Side-chain choices for a minibinder against Pseudomonas syringae PSPTO_4420

The chemical problem at this site is how to cover exposed hydrophobic side chains while satisfying the glutamines, charged groups and backbone atoms that lie among them. Burying nonpolar surface generally helps, but a polar group that loses its water needs another partner. The target is the UPF0102 protein PSPTO_4420 from Pseudomonas syringae pv. tomato, and the binder is a helical minibinder of 79 residues.

Target sequence: MIPRSTRQQAGREAEAFALQFLQQQGLRLIEQNWLCKRGELDLVMLDGDTVVFVEVRYRRHCGWGGAVESVDFRKQGKLVTAAQLFLQQVSCWADYPCRFDVIAIEGSPGSFDGSTVPLNWIKSAFDS

Starting binder: NRRRGKGPPLRPAVVARAHHLARFFWNRVRREYERTGNEDAIRAYEKFARQVDQAIEDGDEDAISQALLDLTKDLDALQ

Backbone model:
């Protein structure tokens, strides 16, 4: 039996919620939790003819504008590098245009209500 | 085992992506230098840029991917 922390459980739940949300928006799943030497791609989705690499962030204690741990340049660098490796290795996607999105989910586990969307979808989050 | 001299030209999408990645890293490395004054990140980027230029000239996408891996390793070491 593998021990699981509450943080690991919350992260899995946040990722599942983000995937379901994106599928409802019409995106199709290509790959999930893809691993390479230097990183992991949380979700790889298809939006029309564009491959979308989605980083899912979950915060319990503060808003995204106040978080010290926003995706920093080194983490962004690992993500774009993993994406290049993905496109090179999974050659059927190699010529597709791509972008990087962030899904930011806020609040405590179980504090979300069905009348509000507890997520912020930031399209093309790494464009500058 | 490298190809003799130059391989075939890389496909346009591959070259465009490499150029976008170079711009992406330059913008971030420049900000890091502005914040810290540490030229090591600049040197890591310059090595990367030369490696990408050579890889495009050689038609070698594996070398592009290796250059990216090396850059991210070098930047991590600067923390």
């Amino acid at each position: 039996m593998i021990p699981r922390s509450t943080r690991q459980q919350a992260g899995r739940e946040a990722e599942a919620f983000a995937l379901q949300f994106l599928q409802q928006q019409g995106l199709r799943l290509i790959e999930q939790n893809w691993l390479c030497k230097r990183g992991e791609l949380d979700l790889v989705m298809l939006d029309g003819d564009t491959v979308v690499f989605v980083e899912v962030r979950y915060r319990r204690h503060c808003g995204w504008g106040g978080a010290v741990e926003s995706v920093d340049f080194r983490k962004q660098g690992k993500l774009v590098t993993a994406a290049q490796l993905f496109l090179q290795q999974v050659s059927c996607w190699a010529d597709y245009p791509c972008r990087f999105d962030v899904i930011a989910i806020e609040g405590s586990p179980g504090s979300f209500d069905g009348s509000t969307v507890p997520l912020n979808w930031i399209k093309s989050a790494f464009d500058s | 085992n490298r190809r003799r001299g130059k391989g075939p030209p890389l496909r346009p999408a591959v070259v465009a992506r490499a150029h976008h990645l170079a711009r992406f890293f330059w913008n971030r490395v420049r900000r890091e230098y502005e914040r810290t004054g540490n030229e090591d990140a600049i040197r890591a980027y310059e090595k990367f840029a030369r490696q990408v230029d050579q890889a495009i000239e050689d038609g070698d996408e594996d070398a592009i991917s290796q250059a990216l891996l090396d850059l991210t390793k070098d930047l991590d070491a600067l923390q």

The structures here are computed rather than measured, so read every effect on binding as a prediction. Each candidate is made from, and compared with, the best design so far, which I call the parent. The binder meets the target mainly through its first and third helices.

First comes the binder carrying L68->V, which is predicted to bind far less well than the parent. In helix 3, the leucine rests against target T81 and Q84, whereas the shorter valine reaches only T81. Binder L21 and T72 pick up contacts with target Q84 and T81, respectively, but binder F25 leaves target V80, and binder R28 and R31 lose their hydrogen bonds to the target S128 backbone. Leucine's reach probably helps seat both helices, and it stays.

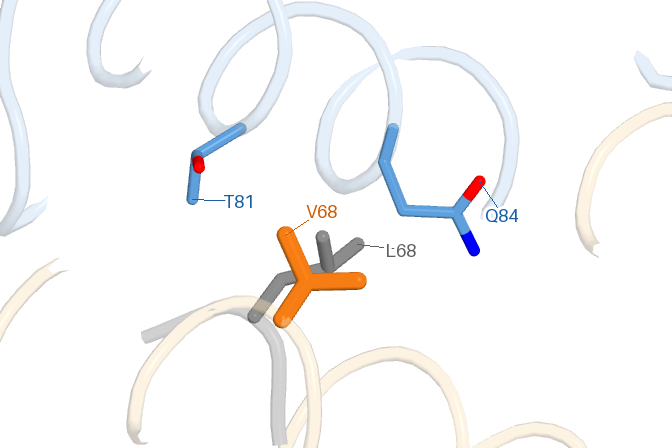
L68->V beside target T81 and Q84, with the old side chain in gray, the new one in orange and target residues in blue. Here and below, any dashes link polar atoms that lie close in one sampled model; some don't hold up in repeat predictions, and the text doesn't count them.

The predicted effect of F25->D is that binding gets much weaker. The phenylalanine in helix 1 lies over target G77 and V80, and with aspartate the binder cannot be placed reliably. A glycine leaves room on a helix surface for a large side chain to settle. Replacing the ring with a small carboxylate presumably removes that packing and brings a charge to a nonpolar spot.

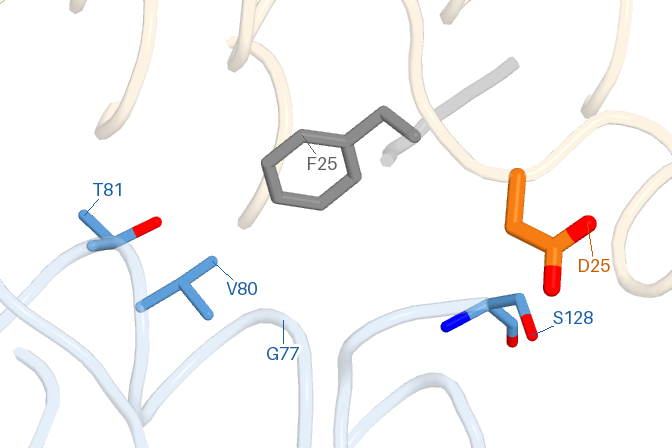
F25->D laid onto the parent's pose, with target G77, V80, T81 and S128.

The predicted effect of L68->S on affinity is strongly detrimental. No dependable bound arrangement emerges to compare with leucine's packing against target T81 and Q84. Serine is smaller and more polar than valine, and together the two results suggest that this position needs a nonpolar side chain of sufficient length.

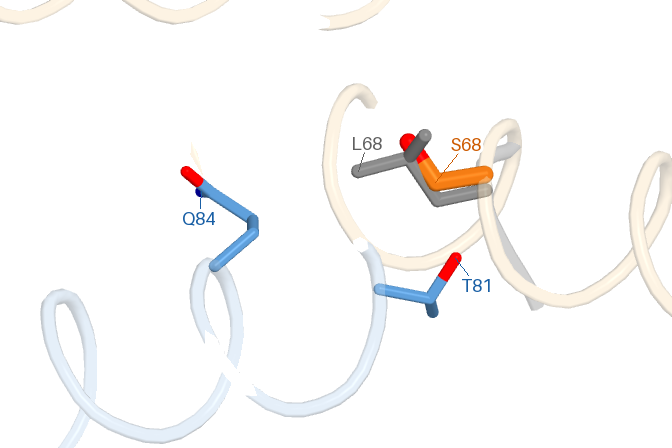
L68->S superimposed on the parent's pose, with target T81 and Q84.

A13->K is computed to be affinity-reducing. The alanine in helix 1 touches target D95, and lysine keeps that contact while adding a hydrogen bond to the D95 backbone. Elsewhere, binder L69 gains packing against target K37, and binder S65 loses its hydrogen bond to target Q84. Lysine beside aspartate looks attractive, but no salt bridge forms between them, and binder R11 already pairs with that charge. The lost bond may outweigh the gains, so far as the contacts explain the result.

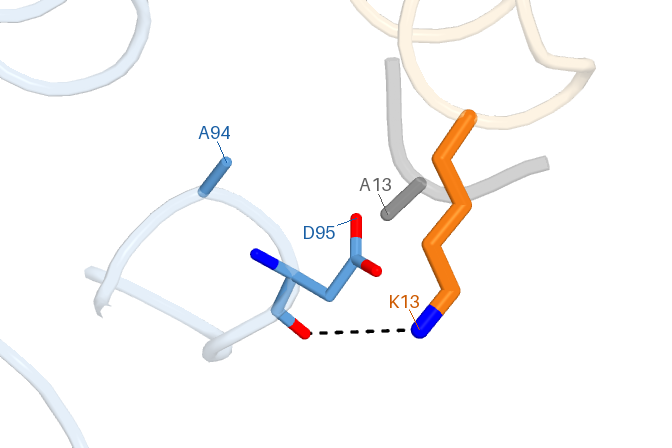
A13->K beside target A94 and D95.

As for L21->K, this candidate is expected to bind much more loosely. The helix 1 leucine sits against target V80, while the lysine variant has no convincing docked position. The likely trouble is the cost of stripping water from a charged amine to fit it against a hydrophobic side chain.

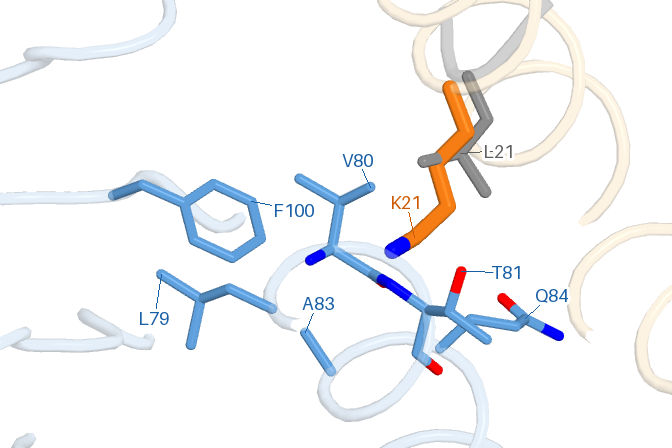
L21->K laid onto the parent's pose, among target L79, V80, T81, A83, Q84 and F100.

All told, the E61->L variant is predicted to bind far more weakly. From helix 3, the glutamate hydrogen-bonds to target Q84 and lies against target Q88. Leucine only grazes Q84, and its side chain has nothing to offer an amide as a hydrogen-bond partner. Extra hydrophobicity seems a poor trade in this polar patch, and the starting design remains the parent.

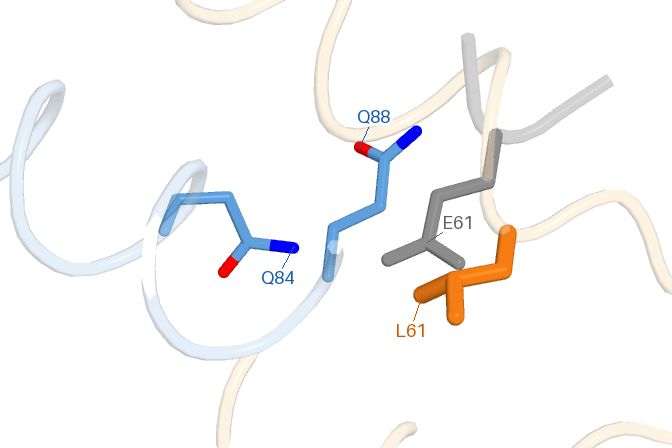
E61->L beside target Q84 and Q88.

Here is the binder carrying L78->I, which outperforms the parent in predicted binding. In the loop at the binder's C-terminal end, leucine hardly meets target R74, whereas isoleucine makes a backbone hydrogen bond to it. Binder R31 gives up its bond to the target S128 backbone. Since an isoleucine side chain cannot hydrogen-bond, its branched shape probably helps by positioning the main chain. I78 is carried forward.

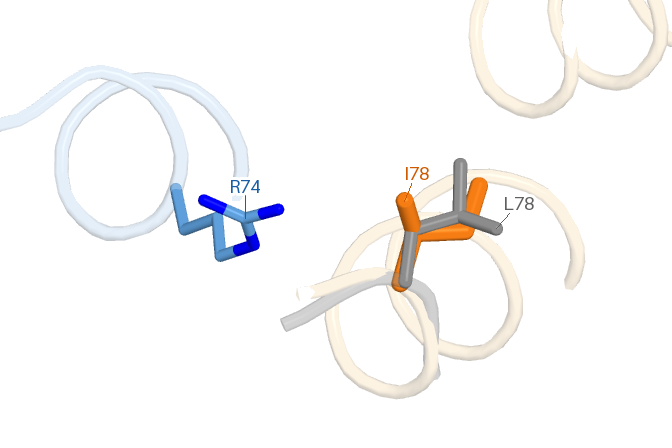
L78->I beside target R74.

With R28->I, the predicted effect is much weaker binding. In this parent the helix 1 arginine packs against target F73 and hydrogen-bonds to target Q76 and the backbone of target F126. Isoleucine retains only the F73 contact, and binder L75 also comes away from that ring. The arginine's polar tip appears to be doing work here that a short hydrocarbon cannot replace.

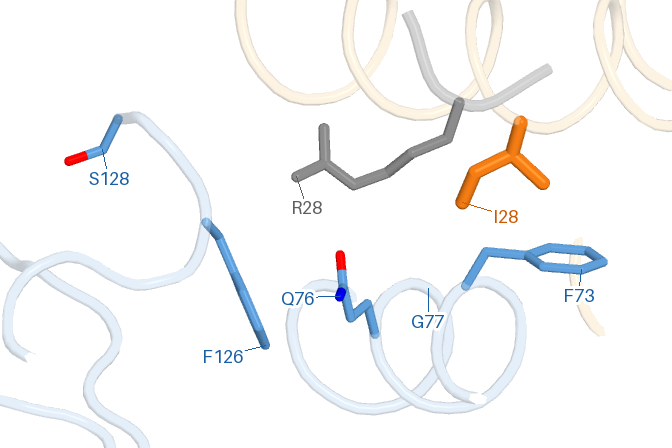
R28->I with target F73, Q76, G77, F126 and S128.

The modelled effect of E61->Y on affinity is detrimental. Tyrosine preserves the packing against target Q88 but lacks glutamate's hydrogen bond to target Q84. Binder R31 regains its bond to the target S128 backbone. The setback is smaller than with leucine, possibly because the Q88 contact survives, but glutamate stays.

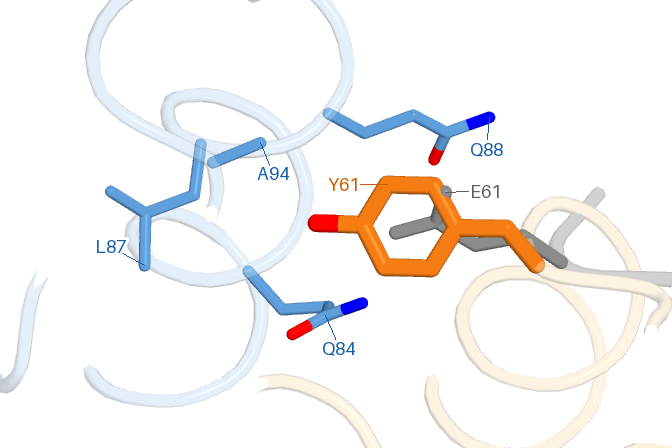
E61->Y with target Q84, L87, Q88 and A94.

R17->I comes out as strongly affinity-reducing in the prediction. This helix 1 arginine hydrogen-bonds to target Q84, lies along target L87 and reaches the backbone of target A94 with another hydrogen bond. With isoleucine, the binder's placement is uncertain. Arginine combines a long aliphatic stem with a hydrogen-bonding tip, which plausibly suits this mixed surface.

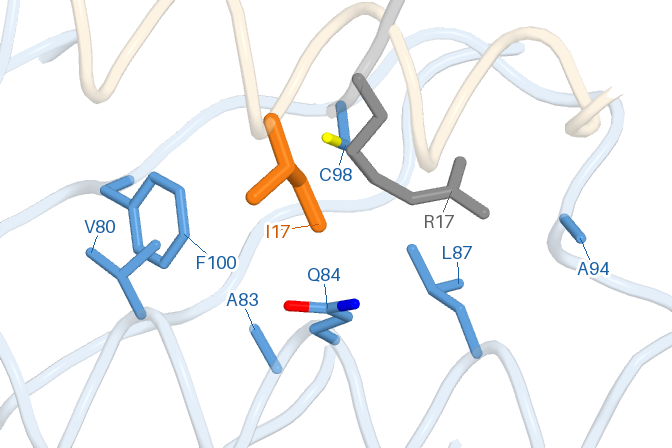
R17->I with target V80, A83, Q84, L87, A94, C98 and F100.

Regarding R28->V, expect much looser binding than the parent's. Valine still touches target F73, but the hydrogen bonds to target Q76 and the F126 backbone disappear. Binder D76 gains packing and a salt bridge with target R74, while binder I78 loses its backbone bond to the same residue. As with isoleucine, packing alone seems insufficient at position 28 in this parent.

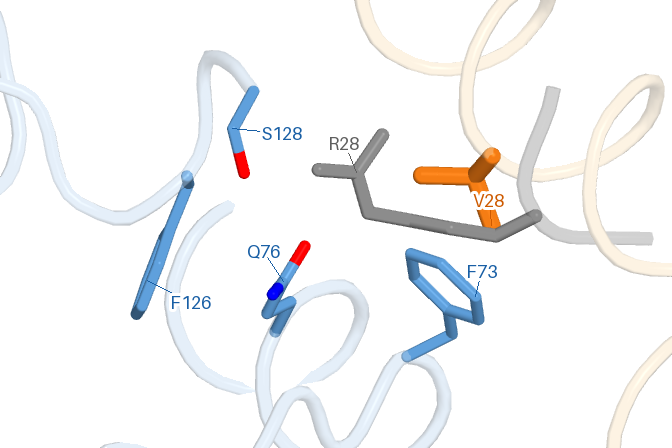
R28->V with target F73, Q76, F126 and S128.

Overall, the E61->N variant is computed to bind much more weakly. Asparagine keeps a hydrogen bond to target Q84, but it is shorter, uncharged and no longer in contact with target Q88. That bond alone is apparently not enough. Of the residues tried here, only glutamate engages both glutamines, although its charge may also matter.

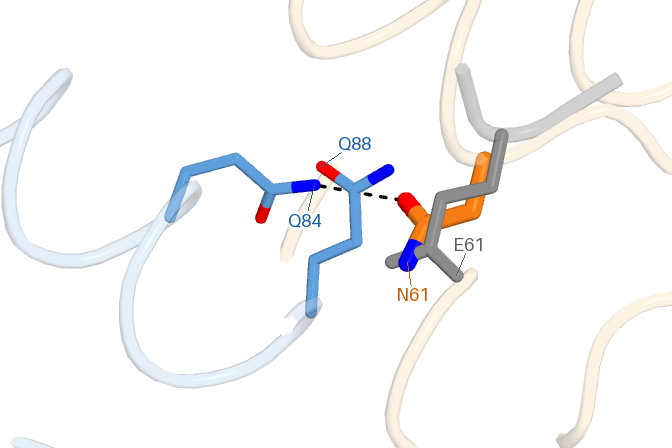
E61->N beside target Q84 and Q88.

Next is the binder carrying F24->I, which is predicted to bind better than the parent. The phenylalanine in helix 1 spreads across target Q76, G77, V80 and F126, whereas isoleucine sits against target F100 and F126. Its neighbors adjust too: binder L21 reaches target F100, binder H20 hydrogen-bonds to target D127, and binder R28 packs against target Q76. In exchange, binder E32 leaves target F73, binder L75 loses its backbone bond to target R74, and binder D76 loses its salt bridge to target K78. The smaller side chain may let helix 1 settle toward target F100. I24 joins I78 in the parent.

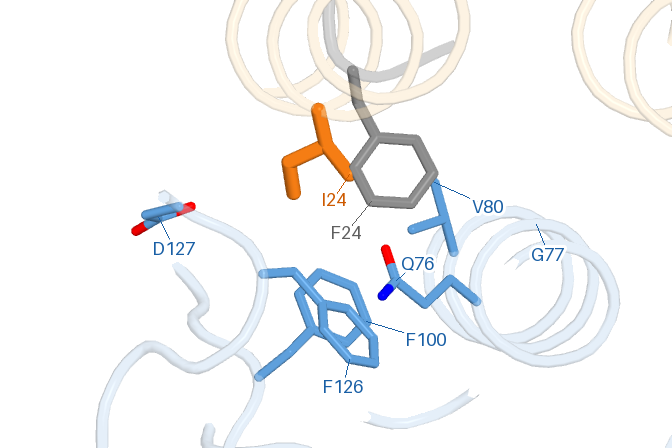
F24->I with target Q76, G77, V80, F100, F126 and D127.

The expected effect of A41->L is that binding gets neither stronger nor weaker. The alanine in helix 2 has no persistent contact with the target, while leucine reaches target F73. Binder E32 also meets that ring, and binder L68 and T72 gain hydrogen bonds with target T81 and G77, respectively. However, binder D76 loses its packing and salt bridge with target R74. The gains and losses may simply cancel, and the parent keeps alanine.

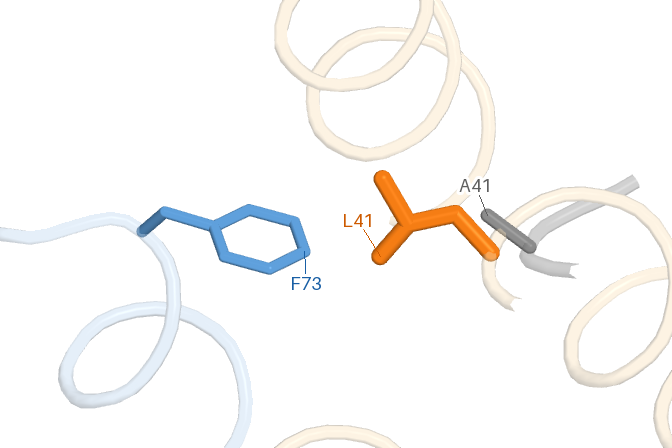
A41->L beside target F73.

On the current parent, the predicted effect of R28->I on affinity is beneficial. With I24 present, the arginine only packs against target F73 and Q76, without its earlier hydrogen bonds, and isoleucine preserves that packing. Binder N27 now touches target S128, binder R30 bonds to the S128 backbone, and binder R31 bonds to target Q76. Lost are the packing of binder R11 against target D95 and of binder I24 against target F126, along with the bond from binder H20 to target D127.

The same substitution was strongly unfavorable with F24, and the two parents differ only at that position. A reasonable inference is that once the arginine's tip has no bonds to make, a compact hydrophobe fills the spot better and lets neighbors supply the polar contacts. I28 is carried forward.

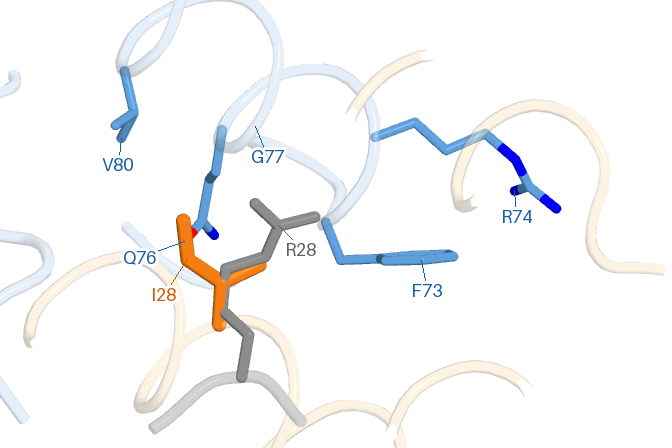
R28->I with target F73, R74, Q76, G77 and V80.

I28->H is modelled as affinity-reducing. Histidine keeps the packing against target F73 and Q76 and adds a hydrogen bond to Q76. Around it, the previous exchange reverses: binder R11, H20 and I24 recover their contacts, while binder N27 and R30 lose theirs with target S128 and binder R31 loses its bond to target Q76. Histidine may be competing with R31 for that glutamine, at the expense of the wider network. Isoleucine stays.

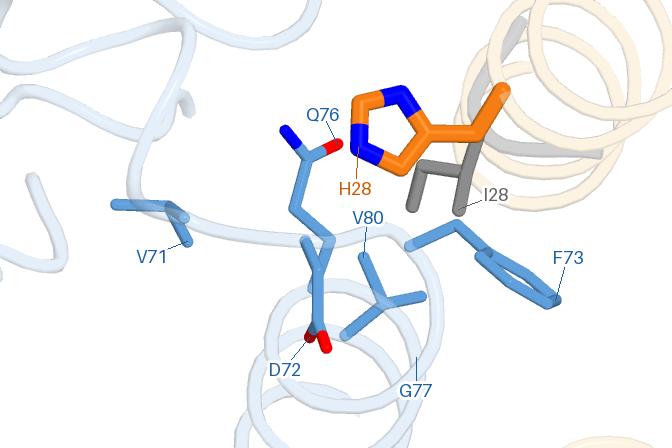
I28->H with target V71, D72, F73, Q76, G77 and V80.

The best design of the series is F24->I + R28->I + L78->I, which is predicted to bind far better than the starting binder and has a confidently modelled interface.

Final binder: NRRRGKGPPLRPAVVARAHHLARIFWNIVRREYERTGNEDAIRAYEKFARQVDQAIEDGDEDAISQALLDLTKDLDAIQ

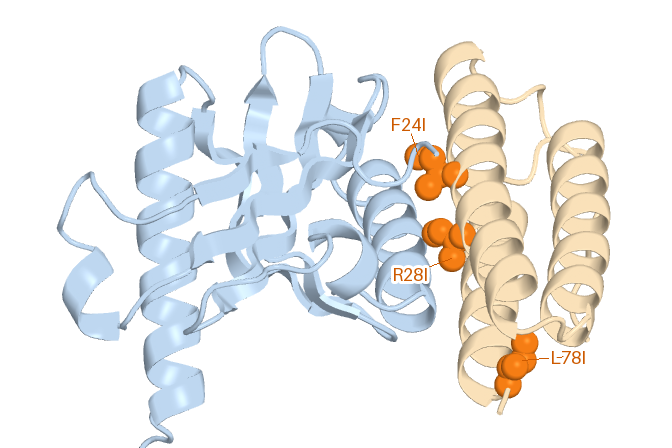
The whole final complex, with the target in pale blue, the binder in pale orange and the side chains that differ from the start as orange spheres.

For this target, the predictions favor a nonpolar center built from binder L21, F25 and L68, covering the target helix around G77, V80, T81 and Q84. Charge at binder position 21 or 25 and shorter side chains at 68 are strongly disfavored. Beside that center they favor long polar residues, with binder R17 spanning target Q84, L87 and A94, and binder E61 engaging both target Q84 and Q88. Alanine is preferred to lysine at binder position 13, and leucine at 41 brings no expected gain.

Isoleucine is favored at binder position 24, against target F100, and at 78, where the backbone meets target R74. At binder position 28, facing target F73 and Q76, the choice depends on the neighbor: arginine is preferred alongside F24, and isoleucine alongside I24. The predictions argue against removing a polar side chain while it is making useful hydrogen bonds, and for checking it again whenever the nearby packing changes.